# Nanobody substitutions at the surface of a bacterial ABM domain protein

The starting design was a 116-residue nanobody modelled against a helix, loop and adjoining strand of a bacterial ABM domain-containing protein. All structures and outcomes described here were computed rather than measured, and real binding may differ.

Target sequence: MMAVIFEVTLKSEGKEAYFDIATELKNLLVKQAGFISIERFVNVSDPDRYVSLSFWDNKESVLGWRDQFEHKRAQALGKAELFVDFRLRVANVIRDYGMSNMKASNEV

Starting nanobody: QLQLVESGGGLVQAGGSLRLSCTASGSTLGMGWFRQGPGKEREFVAYIATSDGSTYYADSVKGRFTISRDNAKNTLYLQMNSLKSEDTAVYYCAAIDETGGQQRVWGKGTRVTVSS

This is the structural model for those sequences.
Amino acid sequence: MMAVIFEVTLKSEGKEAYFDIATELKNLLVKQAGFISIERFVNVSDPDRYVSLSFWDNKESVLGWRDQFEHKRAQALGKAELFVDFRLRVANVIRDYGMSNMKASNEV
Amino acid sequence: QLQLVESGGGLVQAGGSLRLSCTASGSTLGMGWFRQGPGKEREFVAYIATSDGSTYYADSVKGRFTISRDNAKNTLYLQMNSLKSEDTAVYYCAAIDETGGQQRVWGKGTRVTVSS
């Protein structure tokens, strides 16, 4: 299972355009067979700082839509300058454990 | 946990029609159909959003398949017309759970066989 972590600080004038792009990307995400979940979180102390956290079956699934994501991001950067800053991480999930999920991981 | 139950699969001749159904046990942000043919990867077929009823189709089924939803019955439908042998697959209902991490949930699948 792969995690995709997108950290962003938005310019005030870029928020509307950012959420429009996020809606378009959601339509691409639901078409991907390997897509598991996505949530967006706002920083408690900074209302312009967001994290999008998504989970995917495997690396191939992440790569299958990456070109569409990069294309949409590049269009937005060229037209509206949405970001003060951003960072993207792709990580392998080595343990998955939660309160409502009583499957205590037998993995590392 | 959100559960999905599919029905309506079967054997049908090329050019024929079939209607698949999927009932969800809880609230969803949207529902759709995927399919997996023999020796192939699971592929997108169609999706309908709960919020505004927007629909999306794979190019291979556009104009032949119609996705719809009965909100009162919490049931998703796929009307498949002008069926071709290449439509032979196990069809999976999929939904985005409205709660928690907005996680995708899969049905067990229903088999559709299109004979020439």

Numbering is sequential along each chain, without an antibody scheme. On the target's helix and loop, binder F34 lay against K31, Q32 and A33, binder F44 against K31, and binder Y47 against V30. Binder Y56 touched target N27 and K31, hydrogen bonding to the former. Further along, binder I96 met target F35, and binder Q103 met target I36 and S37. Binder R104 hydrogen bonded to the backbone of target V30 and Q32, while its own backbone paired with that of target I36.

Each round modified the working design, the highest-ranked nanobody up to that point. Substitutions always refer to the binder.

## Round 1: L29Y+Q103R

L29Y+Q103R improved predicted binding and was carried forward. Binder L29 had lacked a steady partner, whereas the longer tyrosine reached target K26. Binder R103 stayed against target S37 but left I36. The round did not separate the two contributions.

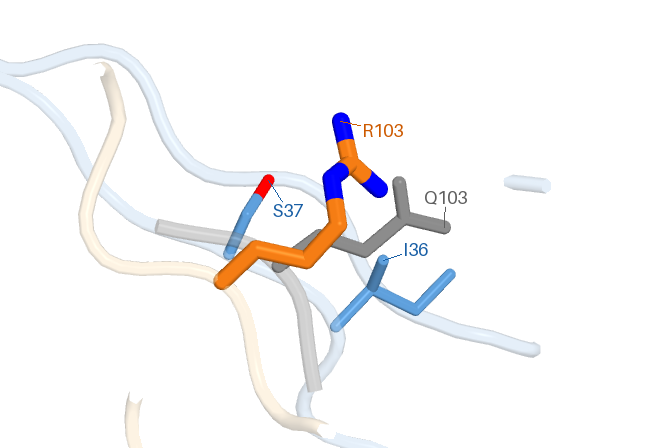
Q103R beside target I36 and S37, with the old side chain gray, the new one orange and target residues blue. These views use one predicted model apiece and draw its polar contacts as dashes; the discussion ignores those that don't recur across predictions.

## Round 2: A49I

A49I gave a predicted gain and joined the working design. The alanine had made no consistent contact, and the isoleucine only grazed target N27, but binder Y29 now also touched target V30. The added bulk may have helped indirectly, by seating nearby residues against the helix.

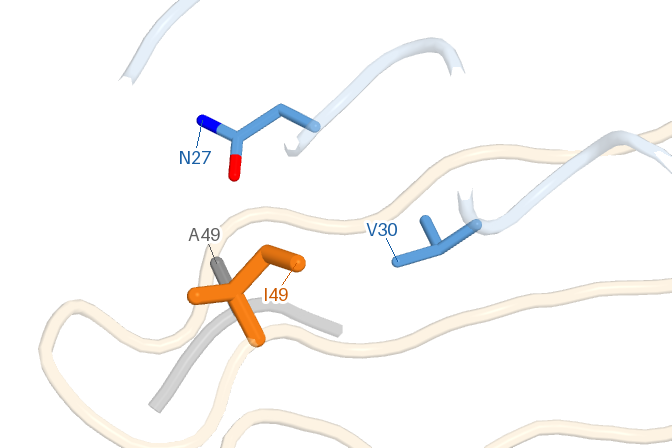
A49I with target N27 and V30.

## Round 3: R104Q

R104Q reduced predicted binding and was set aside. Glutamine kept the contact with target F35 and the backbone pairing with I36, but lost the hydrogen bonds to V30 and Q32, and the nanobody shifted. A shorter, neutral side chain probably could not replace arginine at the backbone carbonyls ending the helix.

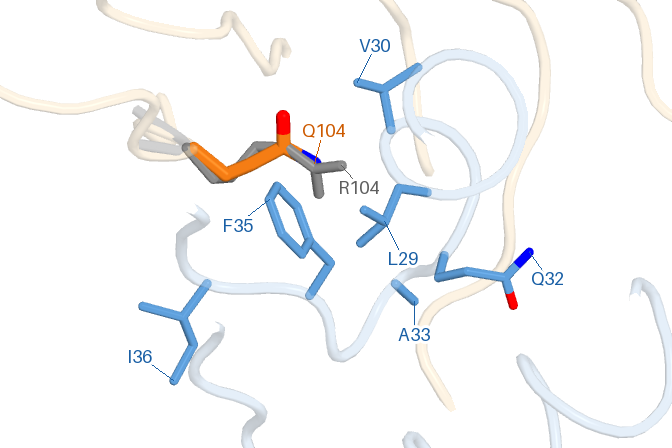
R104Q with target V30, Q32, F35 and I36.

## Round 4: G100S+R104F

G100S+R104F ranked far lower and was dropped. The nanobody adopted another pose, in which binder S100 lost glycine's faint contact with target E39 and binder F104 merely brushed target R73 and L77. The phenyl ring cannot donate arginine's hydrogen bonds, a plausible cause that this pair did not isolate.

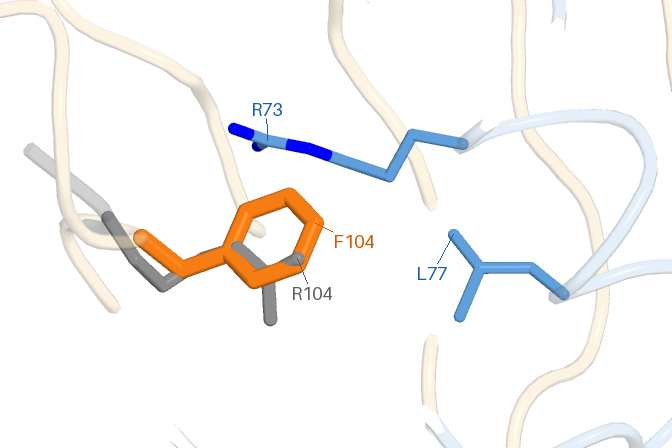
R104F near target R73 and L77, with the old binder laid onto the new pose.

## Round 5: Y29S+G100N+Q102R

Y29S+G100N+Q102R caused a large predicted loss and was discarded. Binder Y29 had touched target K26 and V30 and hydrogen bonded to N27, while binder Q102 had touched target K26 and paired with the I38 backbone. The variant could not be placed reliably, so its contacts offered no explanation.

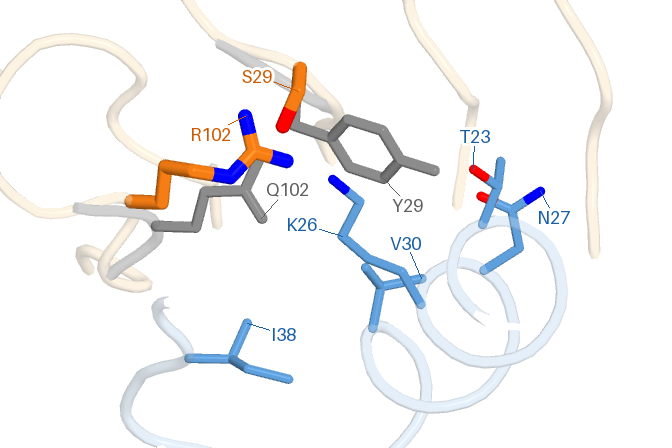
Q102R and Y29S laid onto the earlier pose, near target K26, N27, V30 and I38.

## Round 6: Y29L

The reversion Y29L weakened predicted binding, so tyrosine stayed. Leucine kept none of the contacts with target K26, N27 and V30, and binder Q102 lost its contact with target K26 and its backbone bond to I38. Tyrosine therefore seemed both to engage the helix and to support the neighbouring binder loop.

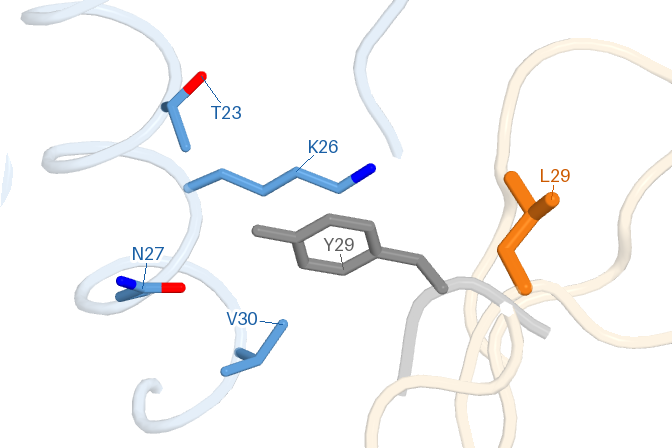
Y29L with target K26, N27 and V30.

## Round 7: Y47F

Y47F left predicted binding unchanged and was not adopted. Either ring rested on target V30, suggesting that the hydroxyl added little at this nonpolar contact.

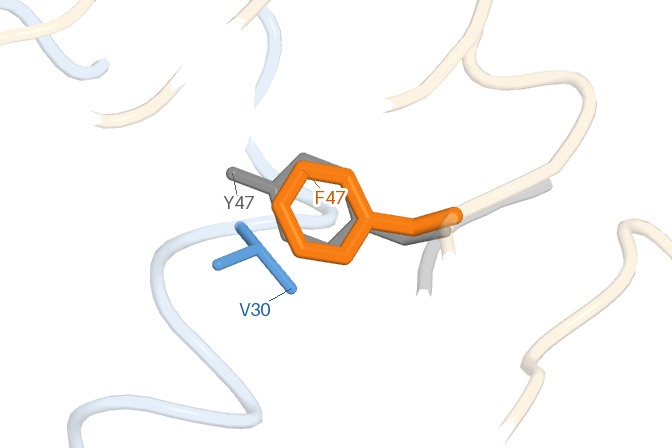
Y47F beside target V30.

## Round 8: R104M

R104M was expected to reduce affinity sharply and was rejected. Arginine had linked the target's helix end to its strand, whereas methionine yielded no dependable pose. A long, flexible side chain was apparently insufficient without the charged, hydrogen-bonding tip.

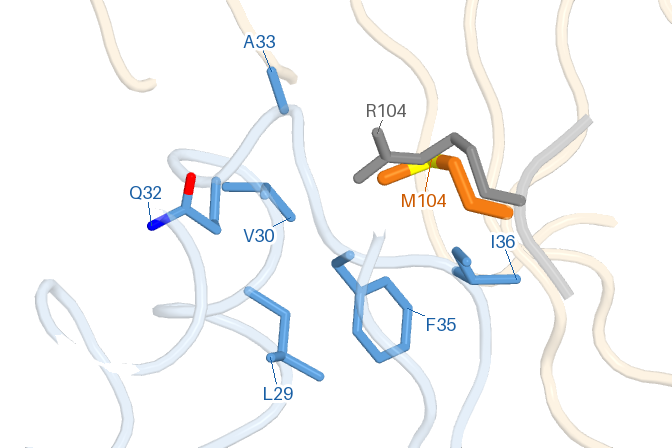
R104M with target V30, Q32, F35 and I36.

## Round 9: G100N+G101Y+R104Y

G100N+G101Y+R104Y made predicted binding much weaker and was not kept. The glycines had lightly touched the target strand around E39, and the variant's placement was uncertain. Losing arginine's hydrogen bonds could have been enough, although a stiffer, bulkier loop may have contributed.

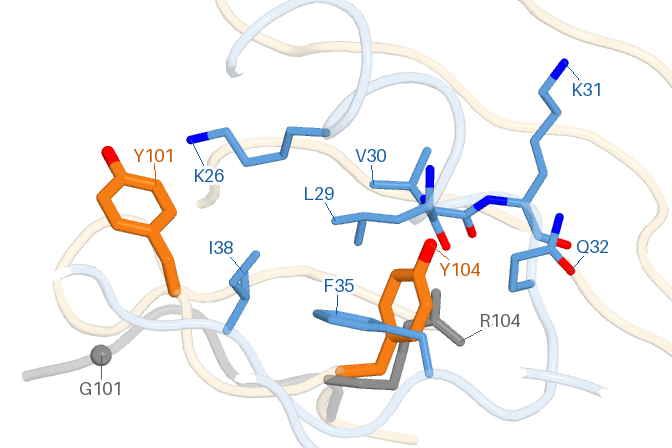
R104Y and G101Y laid onto the earlier pose, near target V30, Q32, F35 and I38.

## Round 10: G101K+Q102T+R103V

G101K+Q102T+R103V ranked far below the working design, which was retained. The original residues had run along target S37 to E39, but no reliable complex emerged for the variant. Replacing glycine and adding adjacent β-branched residues may have distorted this stretch.

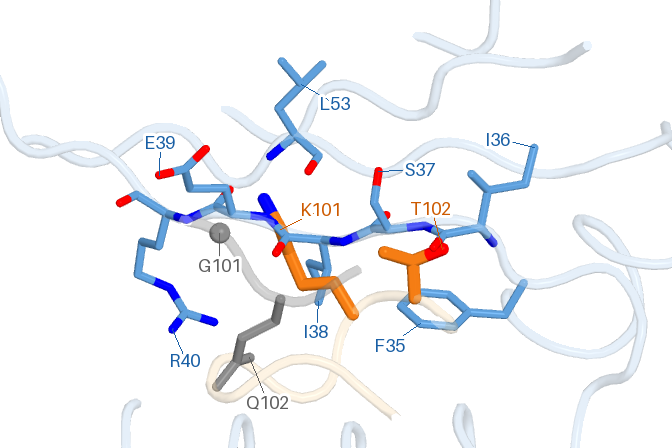
Q102T and G101K laid onto the earlier pose, near target S37, I38 and E39.

## Round 11: Y29D+I96M+R103E

With Y29D+I96M+R103E, predicted binding was essentially unchanged, and the set was not adopted. Binder D29 exchanged tyrosine's contacts for a salt bridge to target K26, which may have compensated. Binder M96 still met target F35, and binder E103 still met target S37 despite the charge reversal.

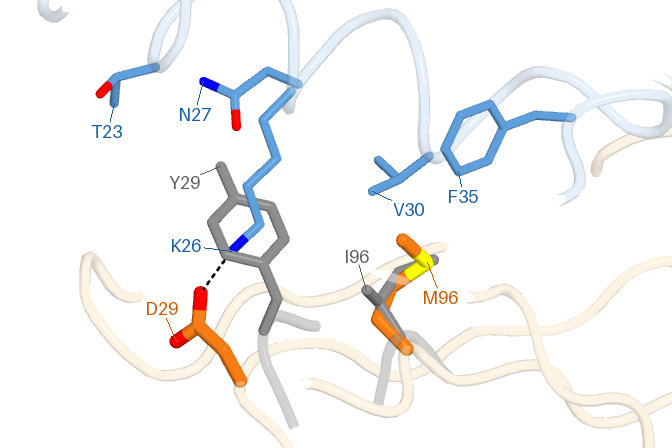
Y29D and I96M with target K26, N27, V30 and F35.

## Round 12: G100E

G100E ranked about level, and glycine was retained. Glutamate lost the faint contact with target E39 and found no other partner. Binder G101 gained a backbone bond to target I38 while binder Q102 left target K26, changes that may have offset each other.

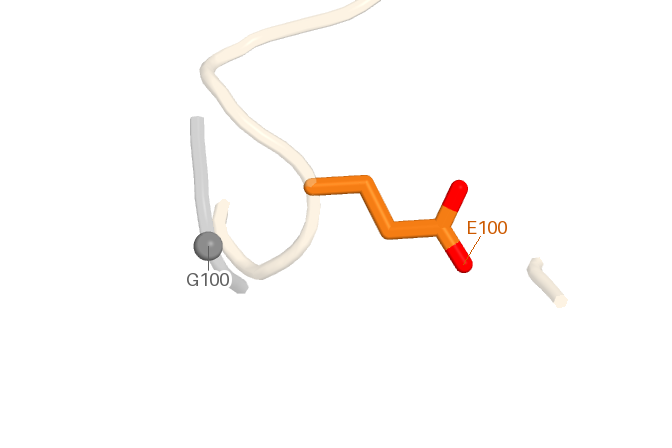
G100E, with no target residue close enough to be drawn.

## Round 13: Y47G+Y56Q+Q102F

Y47G+Y56Q+Q102F was expected to enhance affinity and became the working design. Binder F102 kept glutamine's contacts, including the backbone bond to target I38, and added the nonpolar target residues L29 and F35. Binder Q56 hydrogen bonded to target K31, where tyrosine had only packed. Binder G47 gave up target V30, which binder I49 now reached, and the packing of binder Y29 moved from target V30 to N27. No single substitution could be credited.

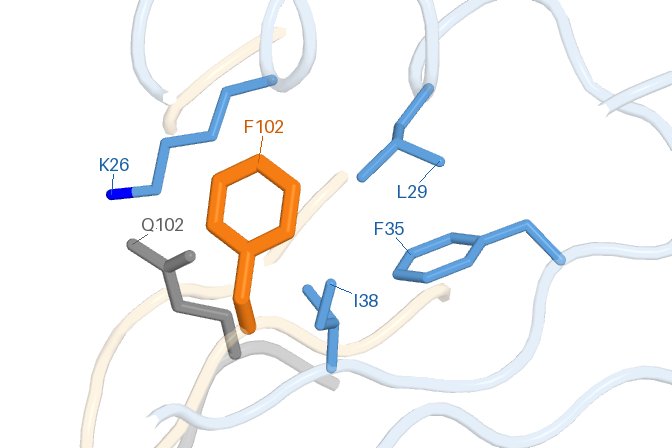
Q102F with target K26, L29, F35 and I38.

## Round 14: F102S

F102S produced no clear predicted change, and phenylalanine stayed. Serine lost the packing against target K26, L29, F35 and I38 but preserved the backbone bond to I38. Binder F44, Q56 and I96 also rearranged their contacts, perhaps in compensation. Backbone pairing appeared to matter more here than the ring.

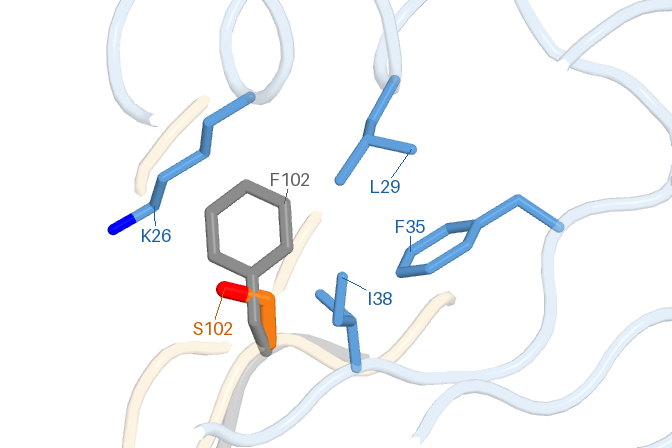
F102S with target K26, L29, F35 and I38.

## Round 15: Y29I

Y29I brought a predicted loss and was dropped. Isoleucine still touched target K26 but neither packed against N27 nor hydrogen bonded to it, and binder F102 lost target F35. As with leucine, a purely aliphatic side chain seemed a poorer match for this polar patch.

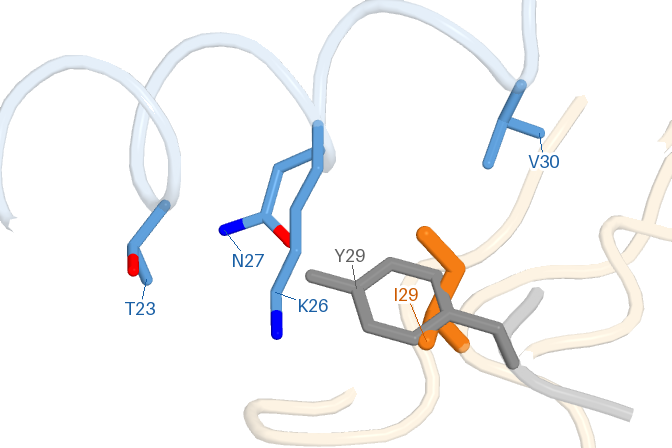
Y29I with target K26, N27 and V30.

## Round 16: Q56E

Q56E left predicted binding much the same and was not carried forward. The hydrogen bond to target K31 became a salt bridge, and binder Y29 regained target V30. The cost of desolvating the added charge may have cancelled its attraction.

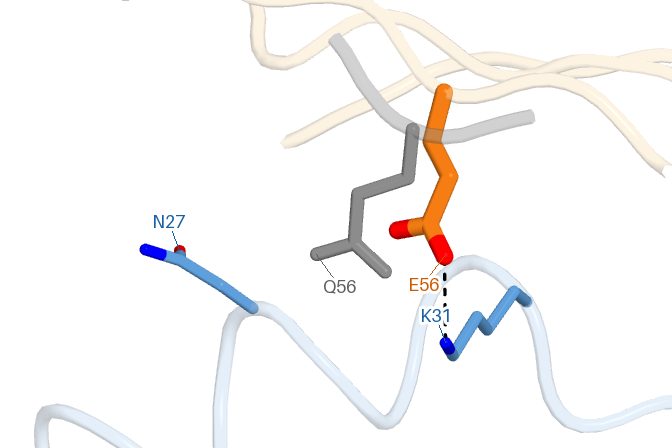
Q56E with target N27 and K31.

## Round 17: E98D+R104W

E98D+R104W greatly reduced predicted binding and was rejected. Binder D98 lost a marginal contact with target K26. Binder W104 touched target V30 and F35 and still paired with I36, but lacked arginine's hydrogen bonds to the backbone of target L29, V30 and Q32. Binder F34 and F44 also lost target K31. Aromatic packing seemed a poor substitute for those bonds, although E98D was not tested alone.

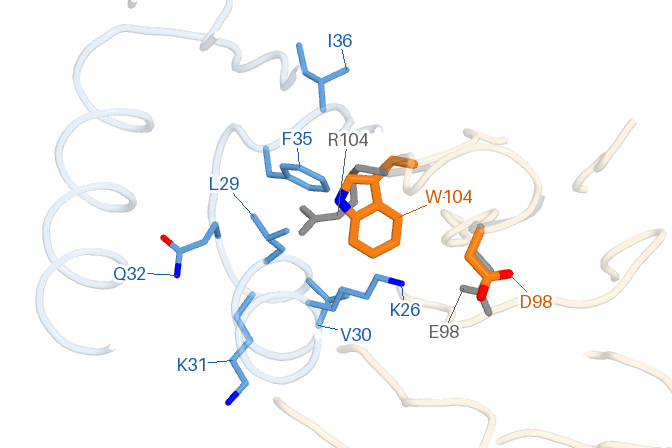
R104W and E98D with target K26, L29, V30, Q32 and F35.

## Round 18: R103Y

R103Y led to a large predicted loss and was discarded. Arginine had rested on target S37, and the tyrosine variant could not be positioned with confidence. That modest contact did not explain the size of the loss, though a rigid ring may have fitted poorly beside the strand.

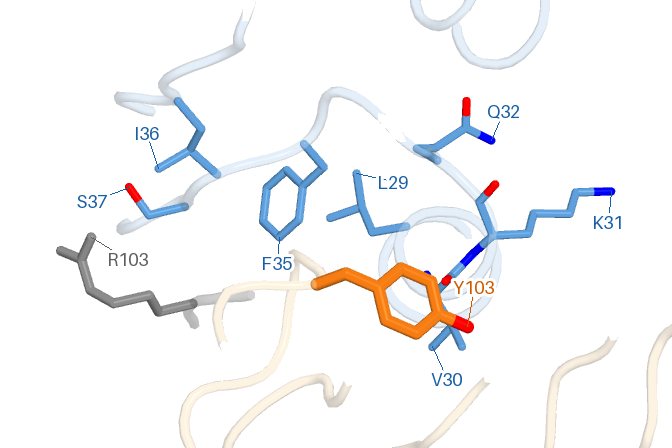
R103Y laid onto the earlier pose, near target F35, I36 and S37.

## The final design and what the target favored

The best design overall came from round 13. It carried L29Y+Y47G+A49I+Y56Q+Q102F+Q103R, ranked far higher than the start and had a confidently predicted interface.

Final nanobody: QLQLVESGGGLVQAGGSLRLSCTASGSTYGMGWFRQGPGKEREFVAGIITSDGSTQYADSVKGRFTISRDNAKNTLYLQMNSLKSEDTAVYYCAAIDETGGFRRVWGKGTRVTVSS

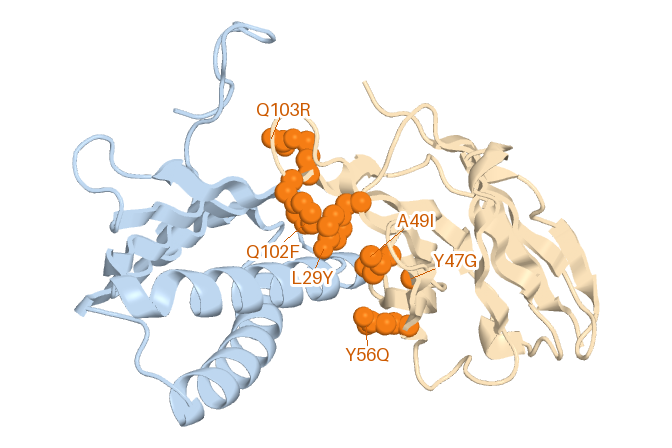
The final complex, with the target pale blue, the binder pale orange and side chains that differ from the start as orange spheres.

Above all, the predictions favored arginine at binder position 104, donating hydrogen bonds to the backbone of target L29, V30 and Q32. Every variant lacking it ranked lower. They also favored backbone pairing of binder positions 102 and 104 with target I38 and I36, with either phenylalanine or serine acceptable at 102.

Along the helix, the predictions favored a binder residue 29 capable of polar contact: tyrosine for target N27 or possibly aspartate, tested only in combination, for target K26. Isoleucine outranked alanine at binder position 49, near target V30. Glutamine and glutamate served equally at binder position 56, opposite target K31, which binder F34 and F44 also contacted.

The binder changes to avoid, by these predictions, were replacing R104, leucine or isoleucine at 29, and tyrosine at 103. Every variant that changed several of positions 100 to 104 at once also ranked far lower.